Client: A tyrosine stands out among the leucines and charged residues at this site on a helix-turn-helix transcriptional regulator from Alphaproteobacteria. What does a nanobody need to bind there?

The target is: MNPLDTRLVGQRLVALRDYHNLKQGEFADSVGIDRSSYSKIENGTKPLKAEMAYEIAEKWGVSMDFLYRGRLTELPKRLADMLMTNRTKGDL

The starting nanobody is: QLQLVESGGGLVQAGGSMRLSCAASGSVKFAVMGWHRQAPGKQRELVAAILLDETDYDDSVKGRFTISRDNTKNTVYLQMNSLKVEDTAVYYCARFNFRAKYFDYWGQGTQVTVSS

Predicted starting complex, target first:
């Protein structure tokens, strides 16, 4: 049984926070993760706990499947969810 | 503001190969970039995506399509091999916007037509 690849999870987190122009500590604060723990998670020496992944997914609009498995093709379901809303920019 | 321009589409016979290019006006190094397609009468679908060295594919193209990136040229590629008539579509390049939670900065698209 292969465990989750903690180094790849860390790399995805780096890319996510870099996209948002956040330093490591700022990103950790944004999702309520202790900075020391987050540093280890990001460099792949500590696993990302499910509760942490949930908070990141909710805050930053990614799926837990993206974080743990790197499923990039799952990202468009957020777009489908948004299109199902009763809100449009053009009507405002 | 990022601009994306697709090129490389055209007519190709079934079983053939084609490479699409997506030139970006800025860096896409840390971005999730995706190739989408929209066939007549169908919804637009993501077929391939790339982040750093990681790639992901829709099952319908897995093993036939390869997404890649050249950071020195700010260009994303889609190599399409073993093309099928079902791959006929307009292909679009886009960047995922983590804040808005959907793909944005769409190019104009490039038509790929696969004939039997």

Consultant: That is target Y19, numbering each chain sequentially rather than by an antibody scheme. The binder's CDR3 lies against it, while CDR2 meets target R12 and L72. All the structures and binding outcomes we discuss are computed, not measured.

Client: What does L52G in CDR2 do?

Consultant: It is expected to enhance affinity, and becomes the baseline, the design that further swaps build on. The leucine rests against target Q11, which glycine hardly reaches, but binder D53 gains a salt bridge to target R7. Glycine may let the loop settle more favorably, although binder L51 loses contact with target F66.

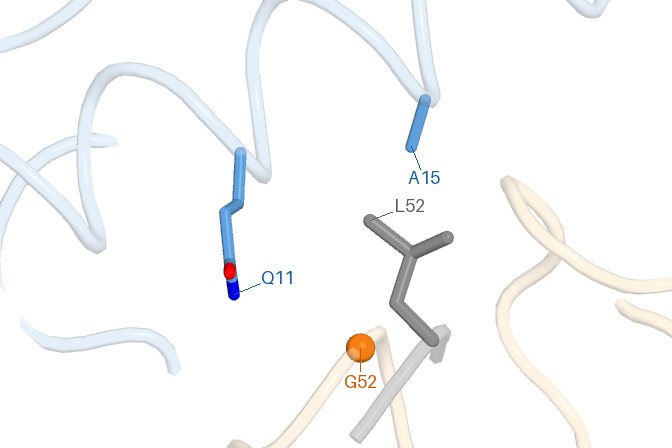
L52G beside target Q11 and A15, with the old side chain in gray, the new residue in orange and the target's residues in blue. Here and below, any dashes link polar atoms that lie close in one sampled model; the description keeps to bonds found in a majority of the models.

Client: And F98V, in CDR3?

Consultant: Predicted affinity is far lower, so the baseline stays. The phenylalanine sits among target A15, L16, Y19, V62 and F66, a largely hydrophobic pocket. Valine is probably too short to fill it, and the variant has no reliable binding position.

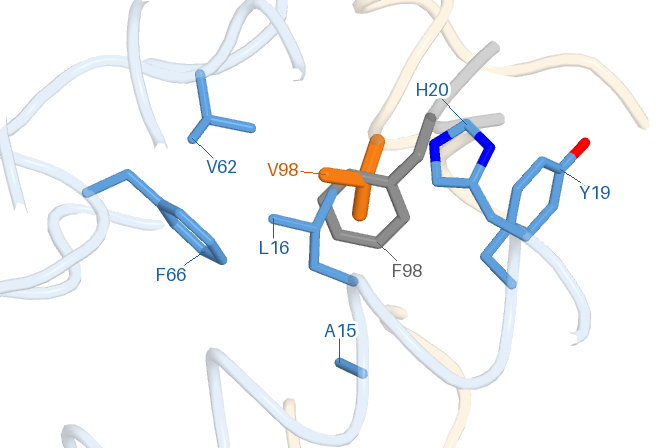
F98V overlaid on the baseline pose, with target L16, Y19, V62 and F66.

Client: How does E54D/D56E/F103T compare?

Consultant: It underperforms badly in silico and cannot be placed with confidence. In the baseline, binder E54 forms a salt bridge with target R12, binder D56 hydrogen-bonds to the backbone of target L72 and T73, and binder F103 touches target P76. Both acids keep their charge, so reach may matter, but losing the ring could also be responsible.

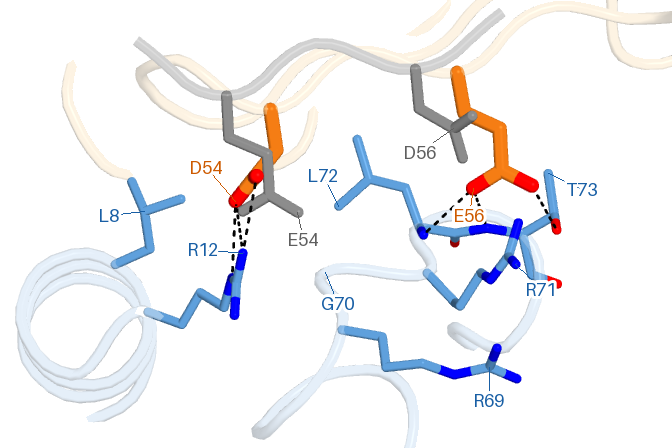
D56E and E54D near target R12, R71, L72 and T73.

Client: What about L51T in CDR2?

Consultant: This variant is expected to be a much weaker binder. Leucine lies against target R12, A15 and L72, whereas threonine keeps only R12. The nanobody shifts, and its A49 and framework L46 lose their packing. A smaller, polar side chain seems a poor match for this nonpolar surface.

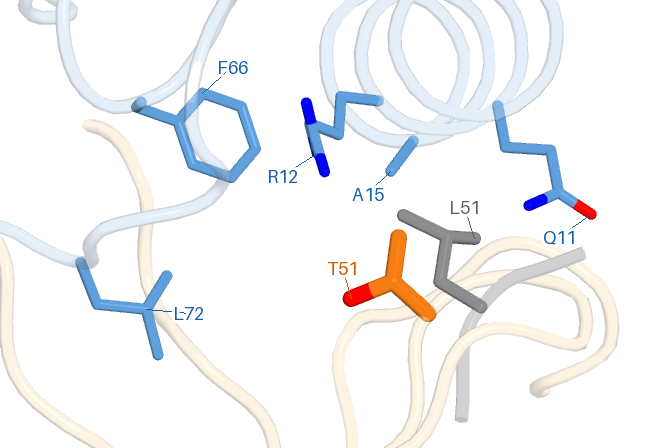
L51T with target R12, A15, F66 and L72.

Client: What happens in CDR1 with F30P?

Consultant: It is expected to reduce affinity sharply. The phenylalanine covers target V14 and D18, and with proline no convincing complex emerges. Proline removes the aromatic surface and restricts the backbone, and either could hurt.

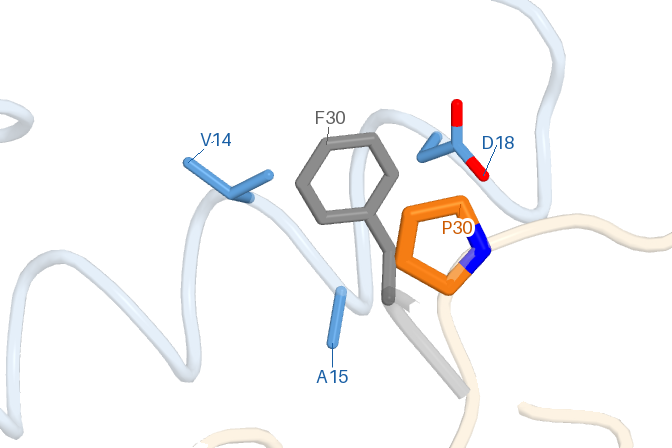
F30P superimposed on the baseline pose, beside target V14, A15 and D18.

Client: And E54G?

Consultant: Predicted affinity is much lower. Glutamate pairs with target R12 and touches target L72. Glycine has no side chain for either job and may also loosen the loop, leaving the binder's placement uncertain.

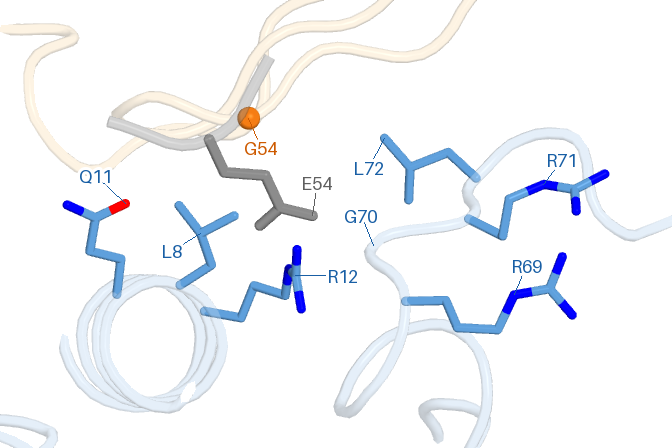
E54G near target L8, R12 and L72.

Client: How does I50Y fare in CDR2?

Consultant: It underperforms in silico. Isoleucine only grazes target L72, and tyrosine finds no lasting contact. The binder moves, gaining contacts with target F66 and Q11 but losing those made by its own L46 and A49. The bulky ring may act indirectly, by changing how CDR2 sits.

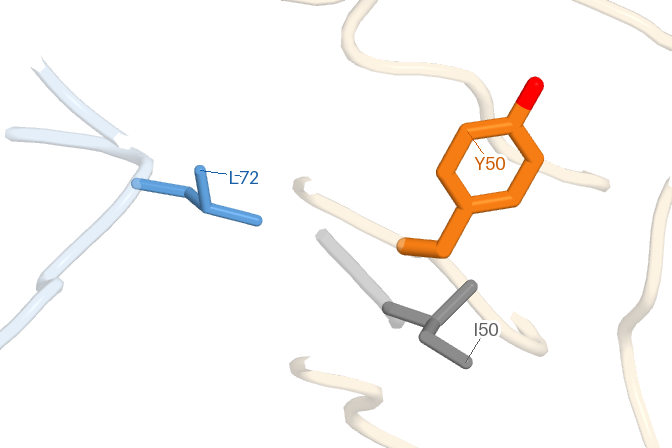
I50Y beside target L72.

Client: What does F30M/Y57L/F98Y give?

Consultant: It is expected to be a far weaker binder, with no dependable pose. Binder Y57 only brushes target T73, but F30 and F98 both pack against the helix carrying target V14 to Y19. An added hydroxyl may suit the hydrophobic pocket poorly, though no single swap can be blamed.

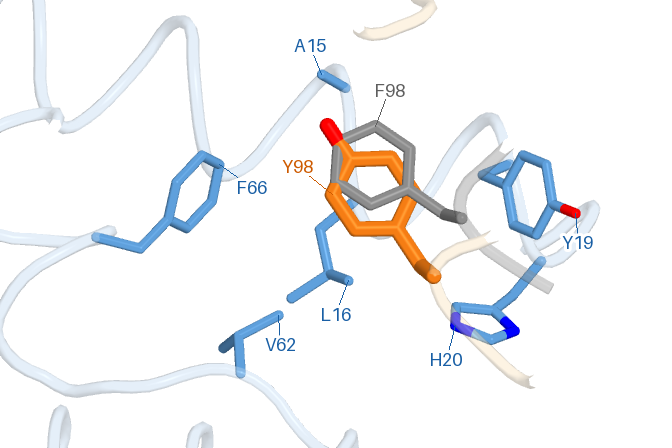
F98Y among target A15, L16, Y19, V62 and F66.

Client: What about E54A?

Consultant: It underperforms heavily in silico, and its placement is unresolved. Alanine lacks glycine's flexibility yet fares similarly, which points to the missing glutamate, with its salt bridge to target R12 and its contact with target L72.

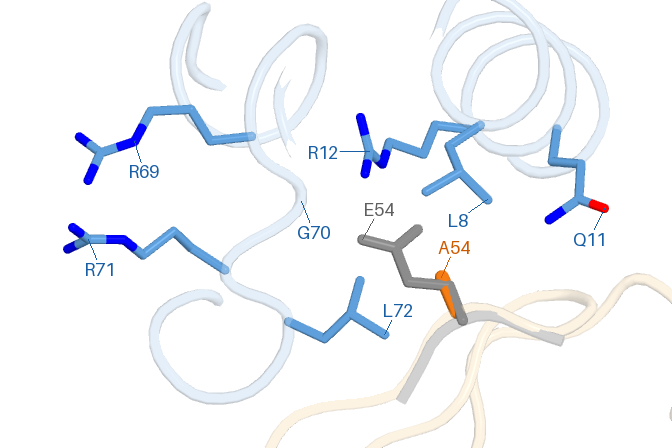
E54A laid onto the baseline pose, near target L8, R12 and L72.

Client: And F98T?

Consultant: Predicted affinity is far lower, without a trustworthy complex. Threonine is about the size of valine and more polar, so it presumably cannot replace the ring between target L16, Y19 and F66.

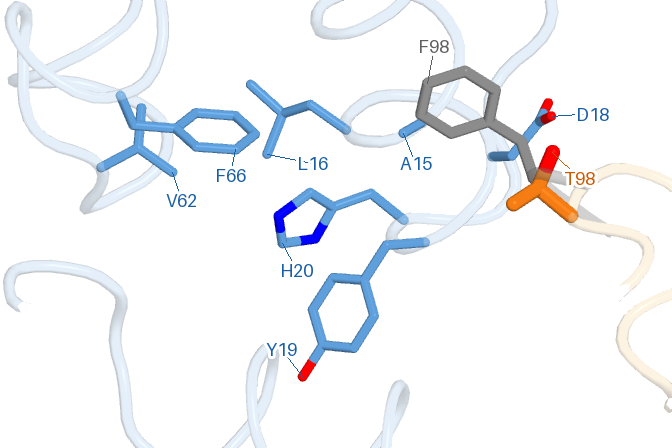
F98T with target L16, Y19, V62 and F66.

Client: How does L51I do?

Consultant: It is expected to reduce affinity, though less than threonine does. Isoleucine also keeps target R12 while losing target A15 and L72. Hydrophobicity seems to help, but both replacements branch next to the backbone, and leucine's shape apparently fits better.

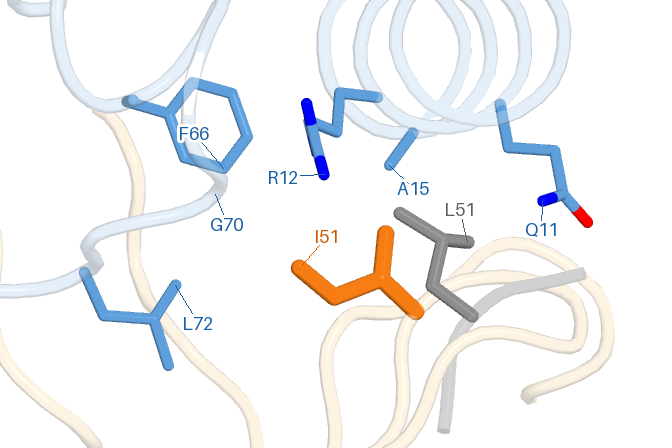
L51I beside target R12, A15 and L72.

Client: What is the outcome for F30W/D53Q/D56L?

Consultant: It underperforms by a wide margin in silico, with no clear binding position. Glutamine lacks the charge that binder D53 offers target R7, leucine cannot make binder D56's hydrogen bonds, and tryptophan may crowd target V14 and D18. Their effects cannot be separated here.

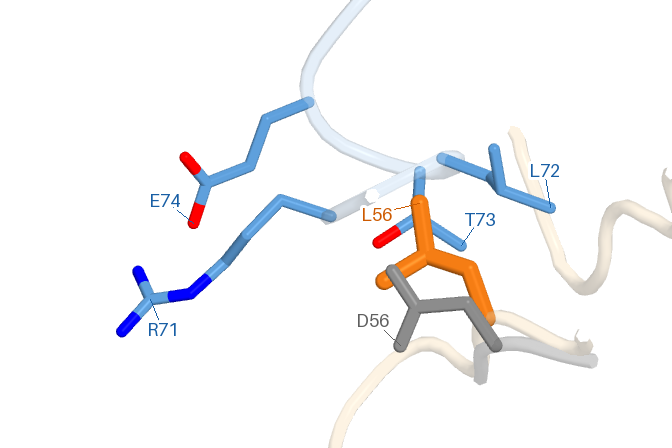
D56L overlaid on the baseline pose, with target R71, L72 and T73.

Client: And F98D?

Consultant: This is expected to be a much weaker binder, and no firm pose emerges. Aspartate gives up the ring's packing and would put a charge beside target L16, V62 and F66, where shedding water is probably costly.

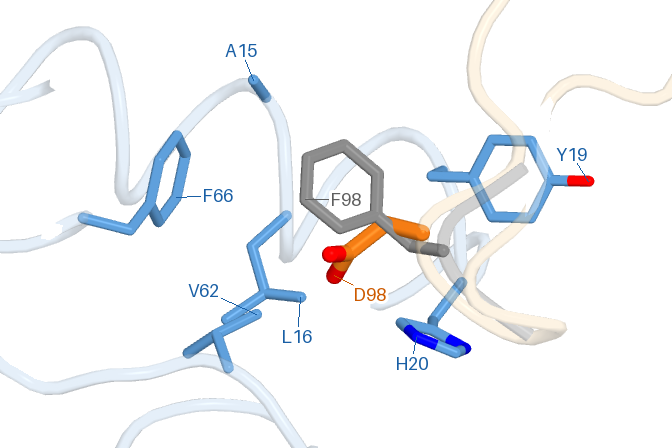
F98D superimposed on the baseline pose, among target L16, Y19, V62 and F66.

Client: What does D56I do?

Consultant: Predicted affinity is much lower, and the binder cannot be reliably positioned. Aspartate hydrogen-bonds to the backbone of target L72 and T73 and to the T73 side chain. Isoleucine's side chain cannot, so this lone swap suggests that those bonds anchor CDR2.

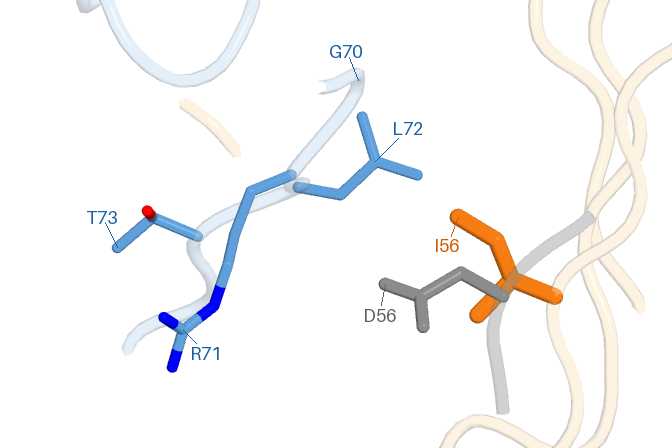
D56I near target G70, R71, L72 and T73.

Client: How about F96R in CDR3?

Consultant: It is expected to reduce affinity greatly, so the baseline still carries only L52G. Phenylalanine rests on target L75, while the arginine variant has no credible pose. A flexible, charged side chain is probably a poor partner for that leucine.

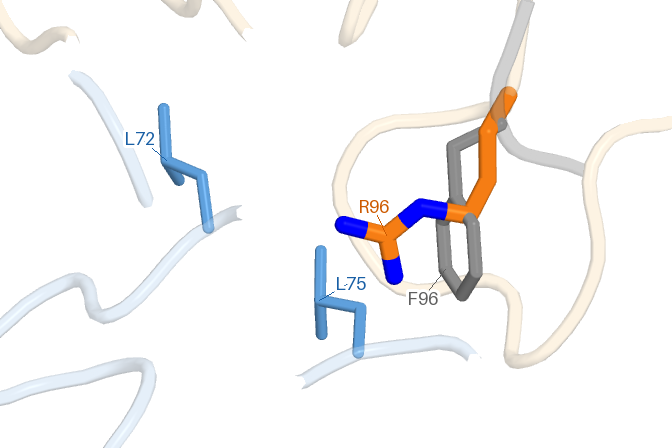
F96R laid onto the baseline pose, beside target L72 and L75.

Client: And F30Y/R95K/K101L?

Consultant: It outperforms the baseline in silico, and all three swaps carry forward. Binder Y30 keeps the packing against target V14 and D18, while binder K95 loses the arginine's contact with target Y19. Binder L101 still meets target G61 but trades target L79 for K77, adding a hydrogen bond between their backbones. Removing a positive charge near that lysine may help, but the gain belongs to the group.

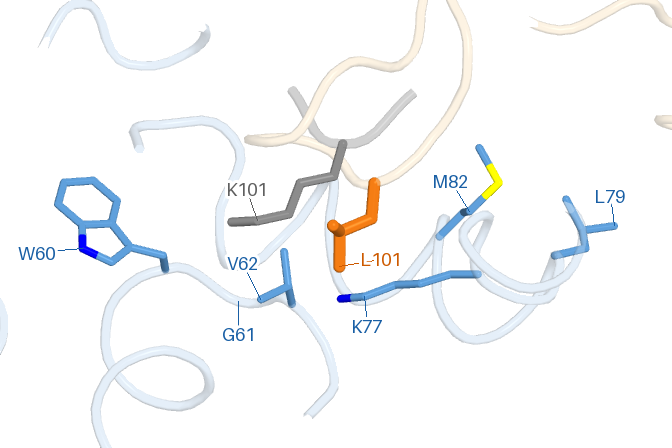
K101L with target G61, K77, L79 and M82.

Client: What does R99H do in CDR3?

Consultant: Predicted affinity is far lower than the new baseline's, so arginine stays. It lies along target Y19 and H20, whereas histidine keeps only Y19, and binder L101 also loses its packing against target K77. The shorter side chain may unsettle the loop more widely.

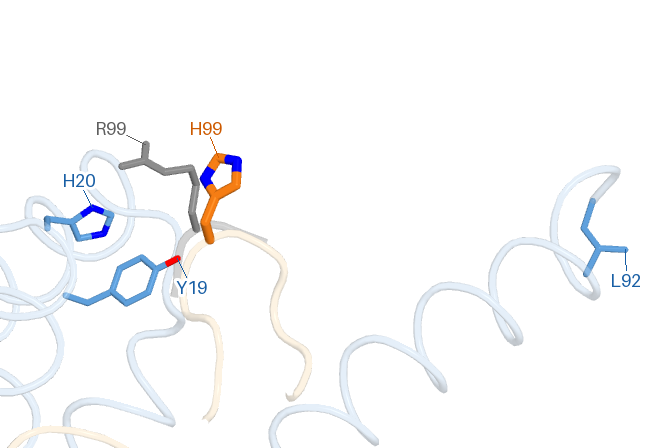
R99H beside target Y19 and H20.

Client: And V28I, in CDR1?

Consultant: The variant is expected to be a stronger binder, and becomes the baseline. Neither side chain touches the target consistently, so the contacts do not explain the gain.

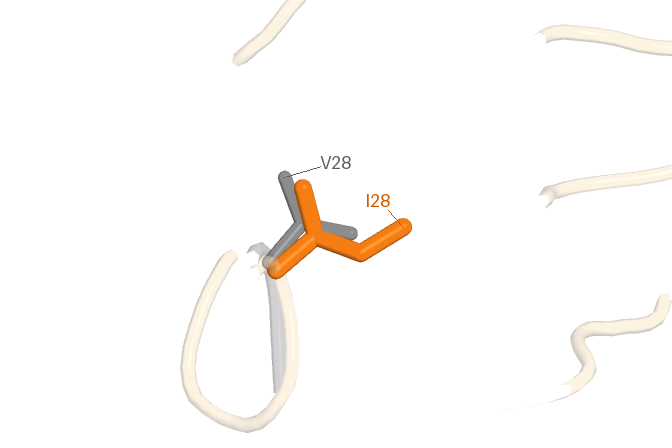
V28I, with no target residue close enough to be drawn.

Client: Which design comes out best overall?

Consultant: V28I/F30Y/L52G/R95K/K101L, whose predicted affinity is far higher than the starting nanobody's and whose interface is modelled with confidence.

Its sequence is: QLQLVESGGGLVQAGGSMRLSCAASGSIKYAVMGWHRQAPGKQRELVAAILGDETDYDDSVKGRFTISRDNTKNTVYLQMNSLKVEDTAVYYCAKFNFRALYFDYWGQGTQVTVSS

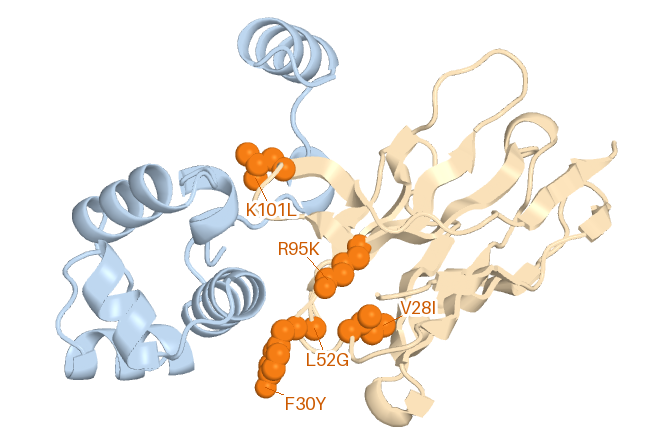
The whole final complex, with the target in pale blue, the binder in pale orange and the side chains that differ from the start as orange spheres.

Client: So what does this target want from a binder?

Consultant: The predictions favor well-fitted hydrophobic side chains alongside precisely placed acids. On the binder, that means F98 for the pocket beside target Y19, F96 for target L75, and L51 for target A15 and L72. Binder position 30 suits phenylalanine or tyrosine against target V14 and D18. The acids are E54, facing target R12, and D56, bonding to target L72 and T73. With glycine at 52, binder D53 also reaches target R7.

They also favor arginine over histidine at binder position 99, although it makes no steady contact in the final complex. Binder Y30, K95 and L101 are supported only as a set, and I28 without a structural explanation. The changes to avoid are small or polar residues at 98, branching near the backbone at 51, loss of the acid at 54 or 56, proline at 30, tyrosine at 50 and arginine at 96.